# Shaping a minibinder against Cas2

An arginine on a helix of the target, the bacterial CRISPR-associated endoribonuclease Cas2, met the starting binder through both a salt bridge and a hydrogen bond. The site around it mixed tyrosines and methionines with more positively charged side chains.

Target sequence: MRLMVFFDLPVNTKQRRKEYSRFRKSLINDGFMMLQYSVYVRLTRNHDDAQKHLRIVEANLPPAGSVRAMIVTEKQYTQMKLLCGAQMKDEHFLDTKDLLEI

Starting binder, 81 residues: QEERERLKLMMLENVMLLSFDDDDEDDEELIAVFSEQFNPEEKAIFSAFVARVRRARPRAKSRADLMDIARRILERILRAQ

Modelled complex:
Amino acid sequence: MRLMVFFDLPVNTKQRRKEYSRFRKSLINDGFMMLQYSVYVRLTRNHDDAQKHLRIVEANLPPAGSVRAMIVTEKQYTQMKLLCGAQMKDEHFLDTKDLLEI
Amino acid sequence: QEERERLKLMMLENVMLLSFDDDDEDDEELIAVFSEQFNPEEKAIFSAFVARVRRARPRAKSRADLMDIARRILERILRAQ
Repeated sequence: MRLMVFFDLPVNTKQRRKEYSRFRKSLINDGFMMLQYSVYVRLTRNHDDAQKHLRIVEANLPPAGSVRAMIVTEKQYTQMKLLCGAQMKDEHFLDTKDLLEI
Repeated sequence: QEERERLKLMMLENVMLLSFDDDDEDDEELIAVFSEQFNPEEKAIFSAFVARVRRARPRAKSRADLMDIARRILERILRAQ
């Protein structure tokens, strides 16, 4: 099973950018890996392990913005399609405008 | 290999969060906060990366252009490792 976390956090002030970085750090410290900007994934052994790590995410939530999480099976995760961003053009996935809009 | 790609994405995201204004002291504090995630080798890479992006800033046509320049800078730094 995989625990997926999706977030959209404000970055319009220095304090908000610190909060962004600390939330990202909390995910990495708990064993999440960045799939793409604002999308993090953790491999978990089963549904109970996924629920345990979801509680850890809930304990480290930032004070503002949105955070969404879902538990998916390995089959669902491996069936995820990369629809844009061929191997040679990774920059098409970087939406710097949305990330850096202040 | 995958670890290198994750490092690249993290460093690019960190640079996207910096202002690079001449009078903005906030970048130094944010750089310190961002560096907490890195080991000493990665901190040296990130420091060199930020310094080169700062030097490139006057030549950038826009914020988006600066981020394109930053991506190319980081790719060269990581290739030299």

All structures here were computed, and each outcome reflects a prediction about the interface, not a measured affinity. Every change was made in the binder, and each variant was compared with the parent sequence, the best design up to that point.

## The helices facing target Tyr20 and Arg24

The first variant changed glutamate 5 to histidine in helix 1 and phenylalanine 34 to tyrosine in helix 2. Glu5 had grazed target Asp90, and Phe34 had rested on target Ser21. The variant came out behind in the prediction. It had no reliable placement on the target, so contacts could not explain why.

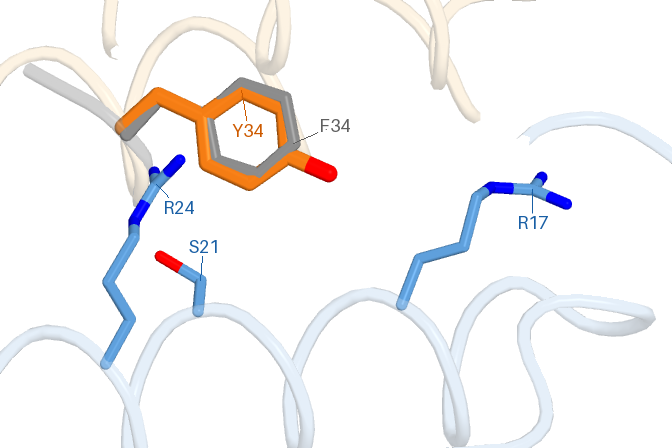
Phenylalanine 34 to tyrosine, overlaid on the parent's pose, with the old side chain gray, the new one orange and target Arg17, Ser21 and Arg24 blue. The close-ups each come from a single predicted structure, whose polar contacts are dashed; a bond that most other predictions lack is treated as absent in the text.

In helix 1, methionine 10 to leucine was paired with glutamate 13 to glutamine. Met10 had touched target Ile28, while Glu13 had lain against target Tyr37, hydrogen-bonded to target Tyr20 and formed a salt bridge with target Arg24. This pair was inferior by the score, and its pose was uncertain. Glutamine keeps glutamate's shape without its charge, so losing the salt bridge may have contributed.

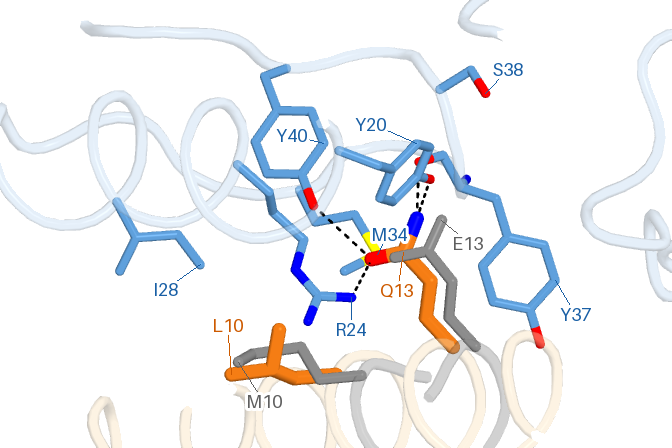
Glutamate 13 to glutamine and methionine 10 to leucine, near target Tyr20, Arg24, Ile28 and Tyr37.

Glutamate 13 to glutamine returned with methionine 16 to lysine. Both original residues had leaned on target Tyr37. The prediction put this variant far behind, without a dependable pose. Removing an acid while adding a base plausibly suited the positively charged site poorly.

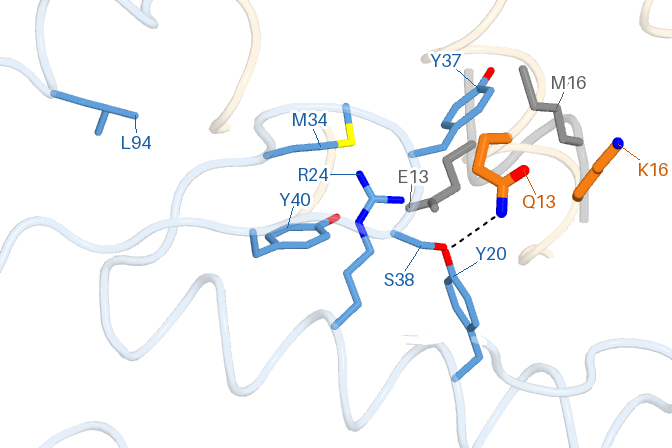
Glutamate 13 to glutamine and methionine 16 to lysine, beside target Tyr20, Arg24 and Tyr37.

Next came leucine 17 to glutamine and leucine 30 to arginine. From helix 1, Leu17 had nestled among target Val11, Arg17 and Tyr20, with a backbone hydrogen bond to that arginine; from helix 2, Leu30 had met target Lys14 and Arg17. The result was far inferior by the score. Its contacts were unresolved, but the leucines probably suited the hydrocarbon stems of these basic residues better than polar replacements did.

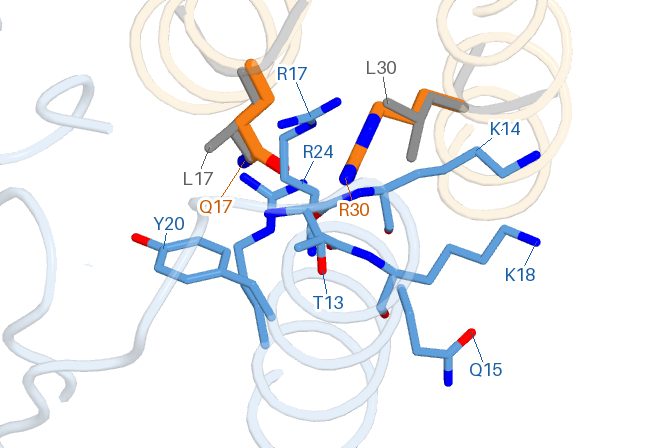
Leucine 17 to glutamine and leucine 30 to arginine, overlaid on the parent's pose near target Lys14, Arg17 and Tyr20.

## The lysine patch and the strand edge

Arginine 6 to valine accompanied glutamate 29 to aspartate. Arg6, in helix 1, had touched Met33 on a target strand, and Glu29, in helix 2, had formed salt bridges with target Lys14 and Lys18. The variant fell behind in the prediction and could not be placed reliably. Both side chains became shorter, but neither could be singled out as the cause.

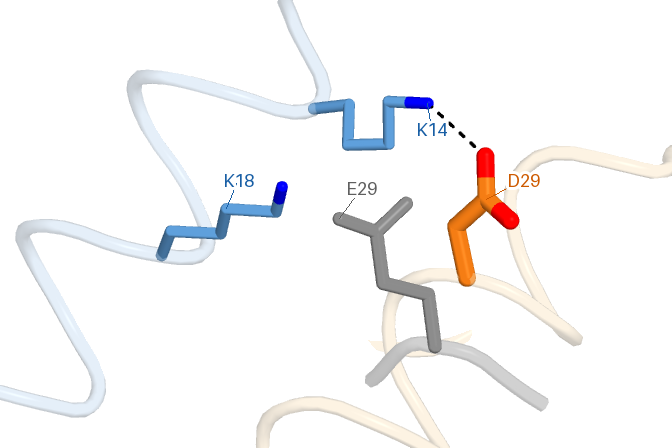
Glutamate 29 to aspartate, facing target Lys14 and Lys18.

Another variant combined aspartate 21 to leucine with glutamate 29 to threonine. Asp21, in a loop, had lacked a steady partner, whereas Glu29 had paired with the target lysines. The variant was about level by the score, so the parent sequence stayed.

In a shifted pose, Leu21 lay against target Arg17 and Thr29 only brushed target Lys18. Binder Val33 gained contact with target Lys18 and Ser21, while binder Met16 left target Tyr37. The new contacts may have offset the lost ones, including the salt bridges.

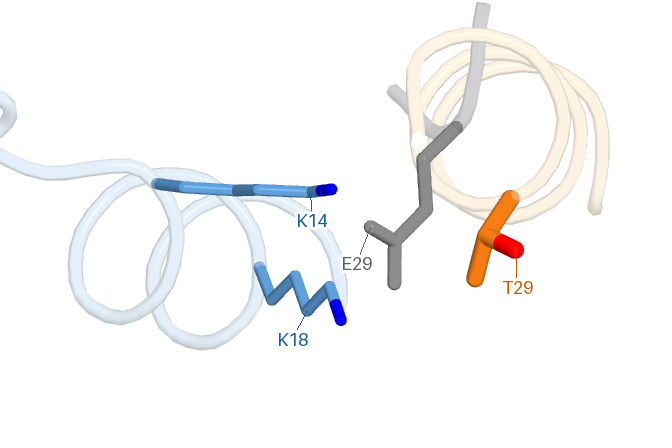
Glutamate 29 to threonine, beside target Lys14 and Lys18.

## Around the target tyrosines

Glutamate 13 to glutamine was then tried with valine 33 to isoleucine. Glu13 had linked target Tyr20 and Arg24, and Val33, in helix 2, had skimmed target Ser21. By the score this variant was inferior, with no trustworthy pose. Every variant carrying Gln13 had lost ground, suggesting that the charge mattered, although that change was never made alone.

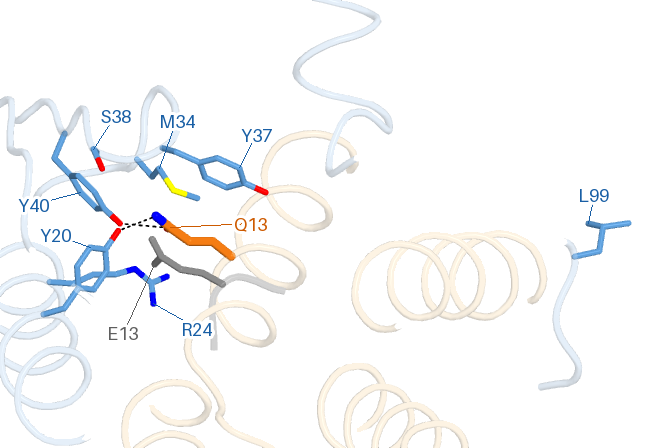
Glutamate 13 to glutamine, among target Tyr20, Arg24 and Tyr37.

Methionine 16 to asparagine and leucine 17 to glutamate altered neighbors that had covered target Tyr37 and the patch around target Val11, respectively. They came out far behind in the prediction. The geometry was uncertain, but any attraction between the new acid and target Arg17 apparently failed to replace the nonpolar contact.

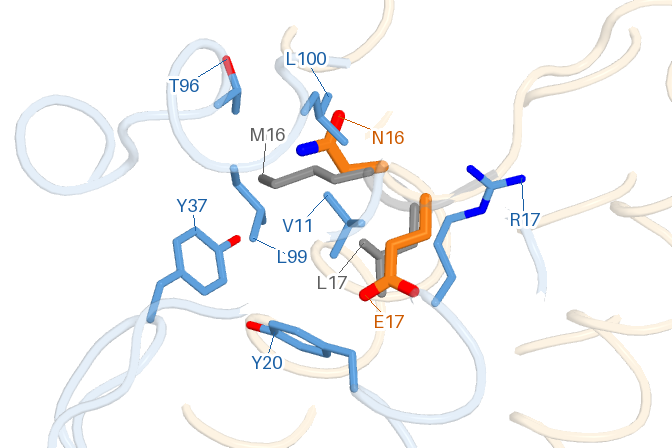
Leucine 17 to glutamate and methionine 16 to asparagine, overlaid on the parent's pose near target Val11, Arg17, Tyr20 and Tyr37.

Leucine 17 to glutamine was also paired with arginine 71 to glutamate. Leu17 had sat against target Val11, Arg17 and Tyr20, while Arg71, in helix 4, had scarcely reached target Glu91. The combination proved far inferior by the score and gave no clear pose. Since Arg71 was peripheral, losing the leucine seemed the likelier cause.

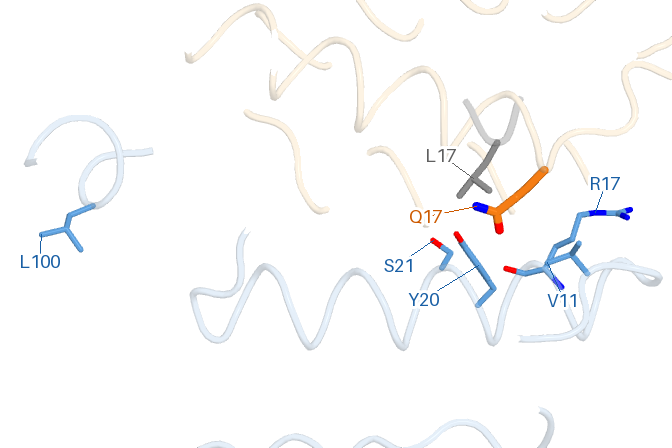
Leucine 17 to glutamine, near target Val11, Arg17 and Tyr20.

Methionine 16 to valine came with glutamine 37 to aspartate. Met16 had rested on target Tyr37, and binder Gln37, in helix 2, had lightly touched target Ser21, Arg24 and Ile28. The prediction placed this variant behind, leaving its contacts undetermined. Valine and aspartate both favor helices less than the residues they replaced, which may have played a part.

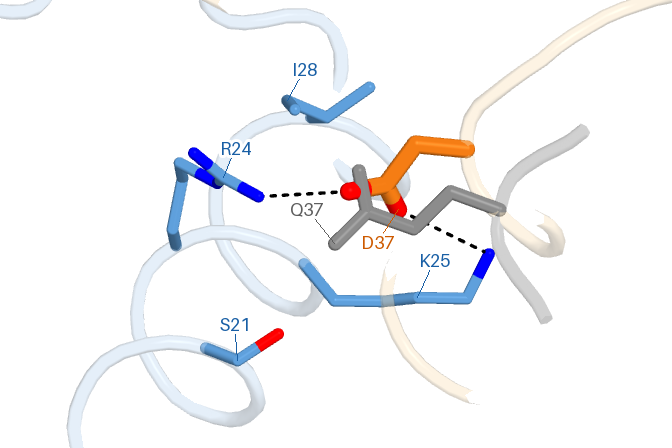
Glutamine 37 to aspartate, facing target Ser21, Arg24, Lys25 and Ile28.

Early in helix 1, glutamate 5 to aspartate joined methionine 10 to glutamate. Glu5 had brushed target Asp90, and Met10 had lain on target Ile28. This variant was inferior by the score. Its placement was unreliable, though a charge beside the nonpolar isoleucine was one possible cost.

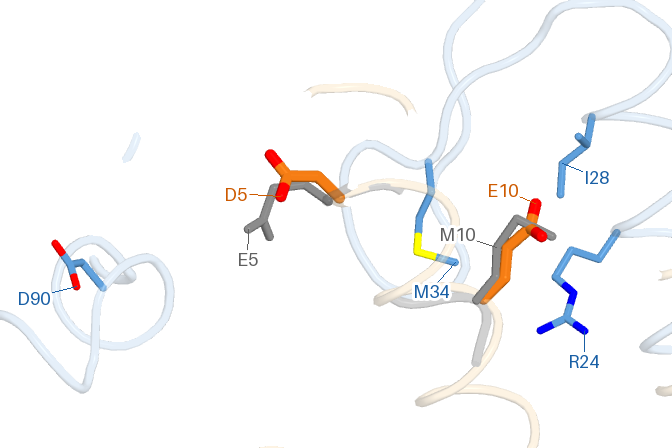
Methionine 10 to glutamate and glutamate 5 to aspartate, with target Arg24, Ile28, Met34 and Asp90.

Leucine 9 to phenylalanine and leucine 17 to tryptophan brought aromatic rings to helix 1. Leu9 had fitted against target Met34 and Tyr37, and Leu17 against target Val11, Arg17 and Tyr20. The pair finished far behind in the prediction, with no settled pose. Both replacements were hydrophobic, so size and shape probably mattered too.

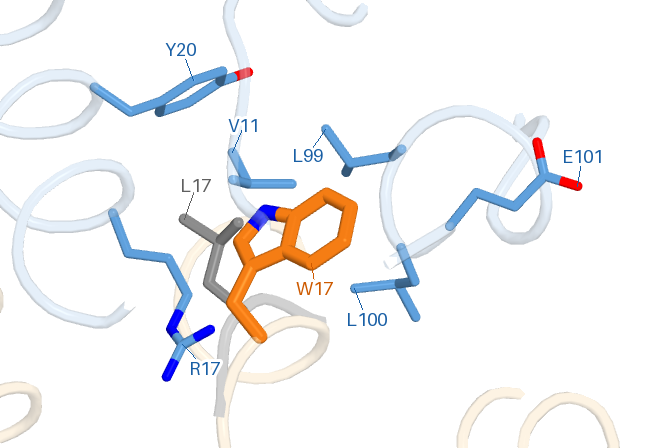
Leucine 17 to tryptophan, overlaid on the parent's pose beside target Val11, Arg17 and Tyr20.

## Along the target's basic helix

Aspartate 26 to tyrosine was combined with glutamate 29 to tryptophan. Asp26, in a loop, had formed a salt bridge with target Lys14, as Glu29 had with target Lys14 and Lys18. By the score, the variant was far inferior. No reliable contacts emerged, but trading both acids for bulky rings likely spoiled the charge match or crowded the lysines.

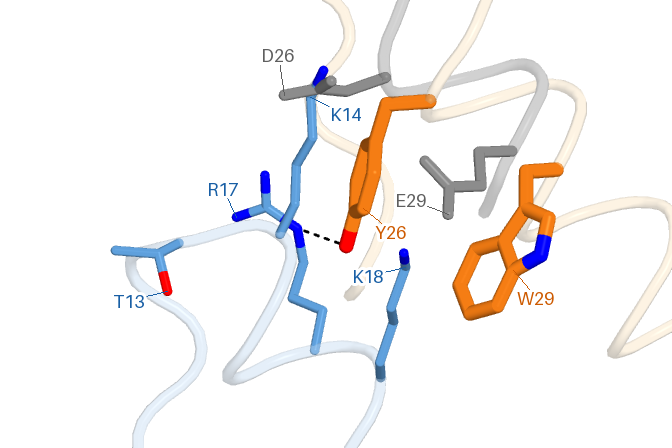
Glutamate 29 to tryptophan and aspartate 26 to tyrosine, near target Lys14, Arg17 and Lys18.

Aspartate 21 to leucine reappeared with glutamine 37 to leucine. Asp21 had made no lasting contact, and Gln37 had only grazed target Ser21, Arg24 and Ile28. This variant came out far ahead in the prediction and became the parent sequence, carrying both changes forward.

The pose shifted, with Leu21 against target Arg17 and Leu37 against target Arg24 and Lys25. Binder Phe20 also reached target Arg17, binder Val33 met target Lys18 and Arg22, and binder Glu75 no longer sat near the like charge of target Glu91. Nonpolar contact along the arginine and lysine stems probably helped. Leu21 had earlier appeared without a net gain, but beside a different change, so neither leucine could take sole credit.

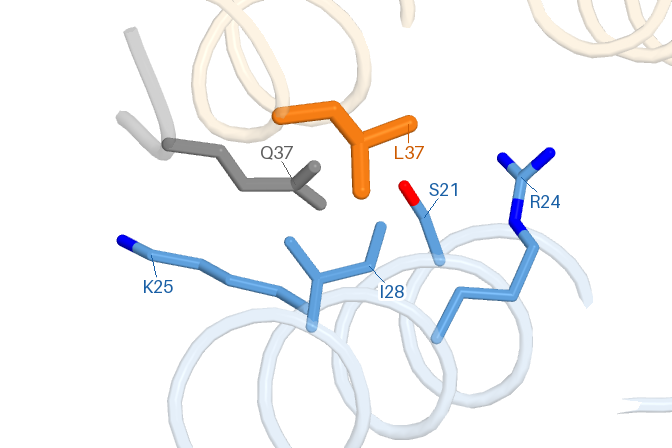
Glutamine 37 to leucine, facing target Ser21, Arg24, Lys25 and Ile28.

Helix 2 then received glutamate 29 to aspartate and phenylalanine 34 to leucine. In the new parent sequence, Glu29 had paired with target Lys14 and Lys18, and Phe34 had contacted target Arg17 and Ser21. The variant was superior by the score, and both changes entered the parent sequence.

Asp29 kept the salt bridges, while Leu34 only skimmed target Ser21 and Arg24. Binder Arg6 gained contact with target Met34, and binder Glu36 lost its salt bridge to target Lys25. These contacts did not clearly explain the gain; smaller side chains may have let the helices settle more comfortably.

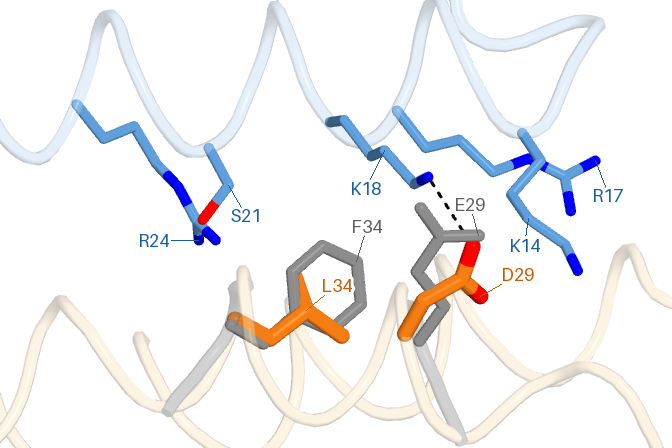
Glutamate 29 to aspartate and phenylalanine 34 to leucine, with target Lys14, Arg17, Lys18, Ser21 and Arg24.

## The contact face of helix 1

Glutamate 13 to phenylalanine was tried with aspartate 29 to histidine. Glu13 had engaged target Tyr20, Arg24 and Tyr37, and Asp29 target Lys14 and Lys18. The prediction left this variant far behind, without a credible pose. Removing acids from separate parts of the basic surface was a plausible cause, as was the bulk of the rings.

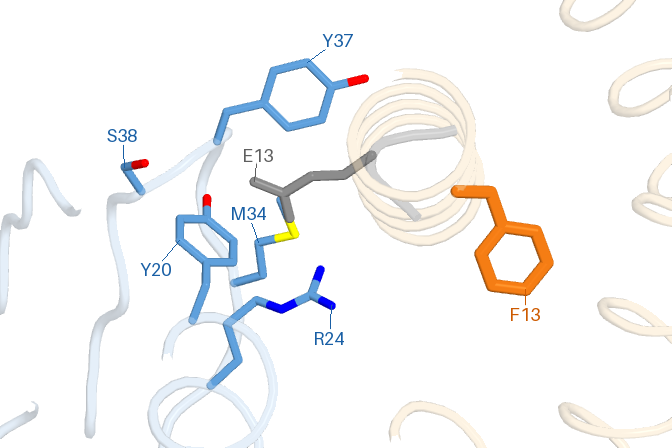
Glutamate 13 to phenylalanine, overlaid on the parent's pose among target Tyr20, Arg24 and Tyr37.

Arginine 6 to tryptophan accompanied asparagine 14 to aspartate. Arg6 had lain along target Met33 and Met34, hydrogen-bonding to the latter's backbone, and Asn14 had hydrogen-bonded to target Arg24. The pair was far inferior by the score, and its contacts were unclear. Tryptophan may have lacked arginine's flexible reach to the strand, though the aspartate could also have contributed.

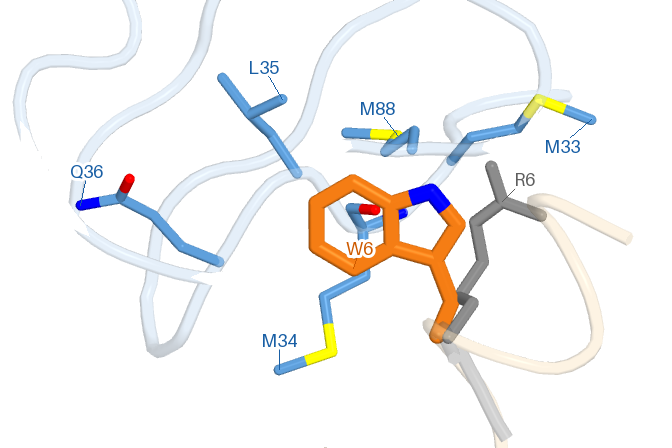
Arginine 6 to tryptophan, overlaid on the parent's pose beside target Met33, Met34, Leu35 and Gln36.

Glutamate 2 to methionine was paired with leucine 12 to arginine. Glu2 had had no regular partner, and Leu12 had just brushed target Tyr37. The variant came out far behind in the prediction and could not be positioned with confidence. Such sparse contacts did not explain the loss, although added positive charge may have been unfavorable near this basic site.

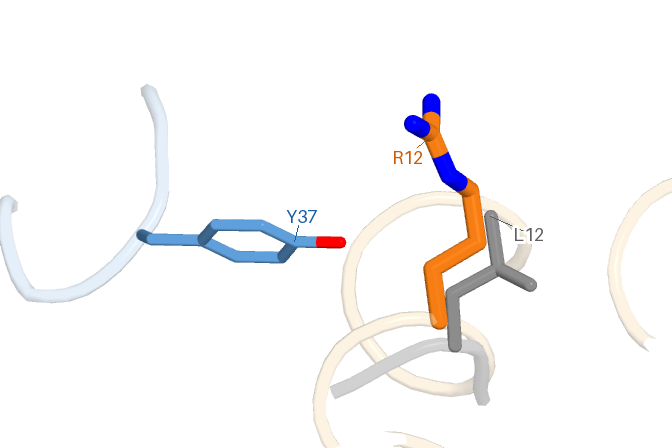
Leucine 12 to arginine, overlaid on the parent's pose next to target Tyr37.

## The whole interface

The best design carried aspartate 21 to leucine, glutamate 29 to aspartate, phenylalanine 34 to leucine and glutamine 37 to leucine. It was far superior to the start by the score, and its interface was predicted with confidence.

Final sequence: QEERERLKLMMLENVMLLSFLDDDEDDEDLIAVLSELFNPEEKAIFSAFVARVRRARPRAKSRADLMDIARRILERILRAQ

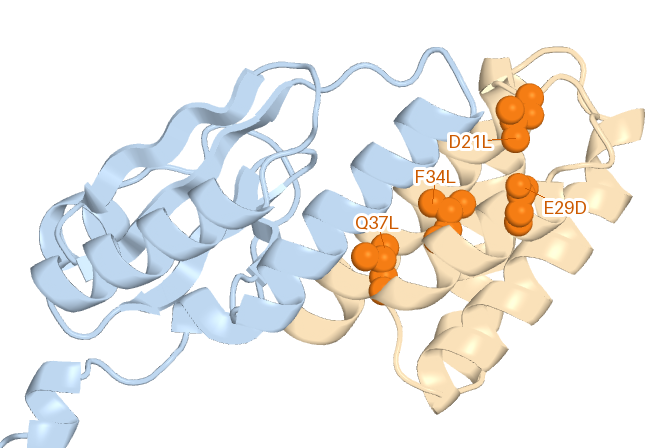
The final complex, with the target pale blue, the binder pale orange and side chains that differ from the start as orange spheres.

Because changes came in pairs, preferences at single positions remain inferences. On binder helix 1, the predictions favor a glutamate at 13 for target Tyr20 and Arg24, and a leucine at 17 for target Val11, Arg17 and Tyr20. Around them, the favored design kept nonpolar Leu9 and Met16 against target Tyr37, with hydrogen bonds from binder Arg6 to the target strand and from binder Asn14 to target Arg24.

Along the target's basic helix, the predictions favor nonpolar side chains at binder positions 20, 30, 33 and 37, where they can lie along arginine and lysine stems. Small acids at binder positions 26 and 29 suit target Lys14 and Lys18, although threonine at 29 was tolerated in one pairing. The predictions argue against neutralizing position 13, putting polar residues or tryptophan at 17, placing bulky rings at 6, 9, 26 or 29, and adding positive charge to the binding face.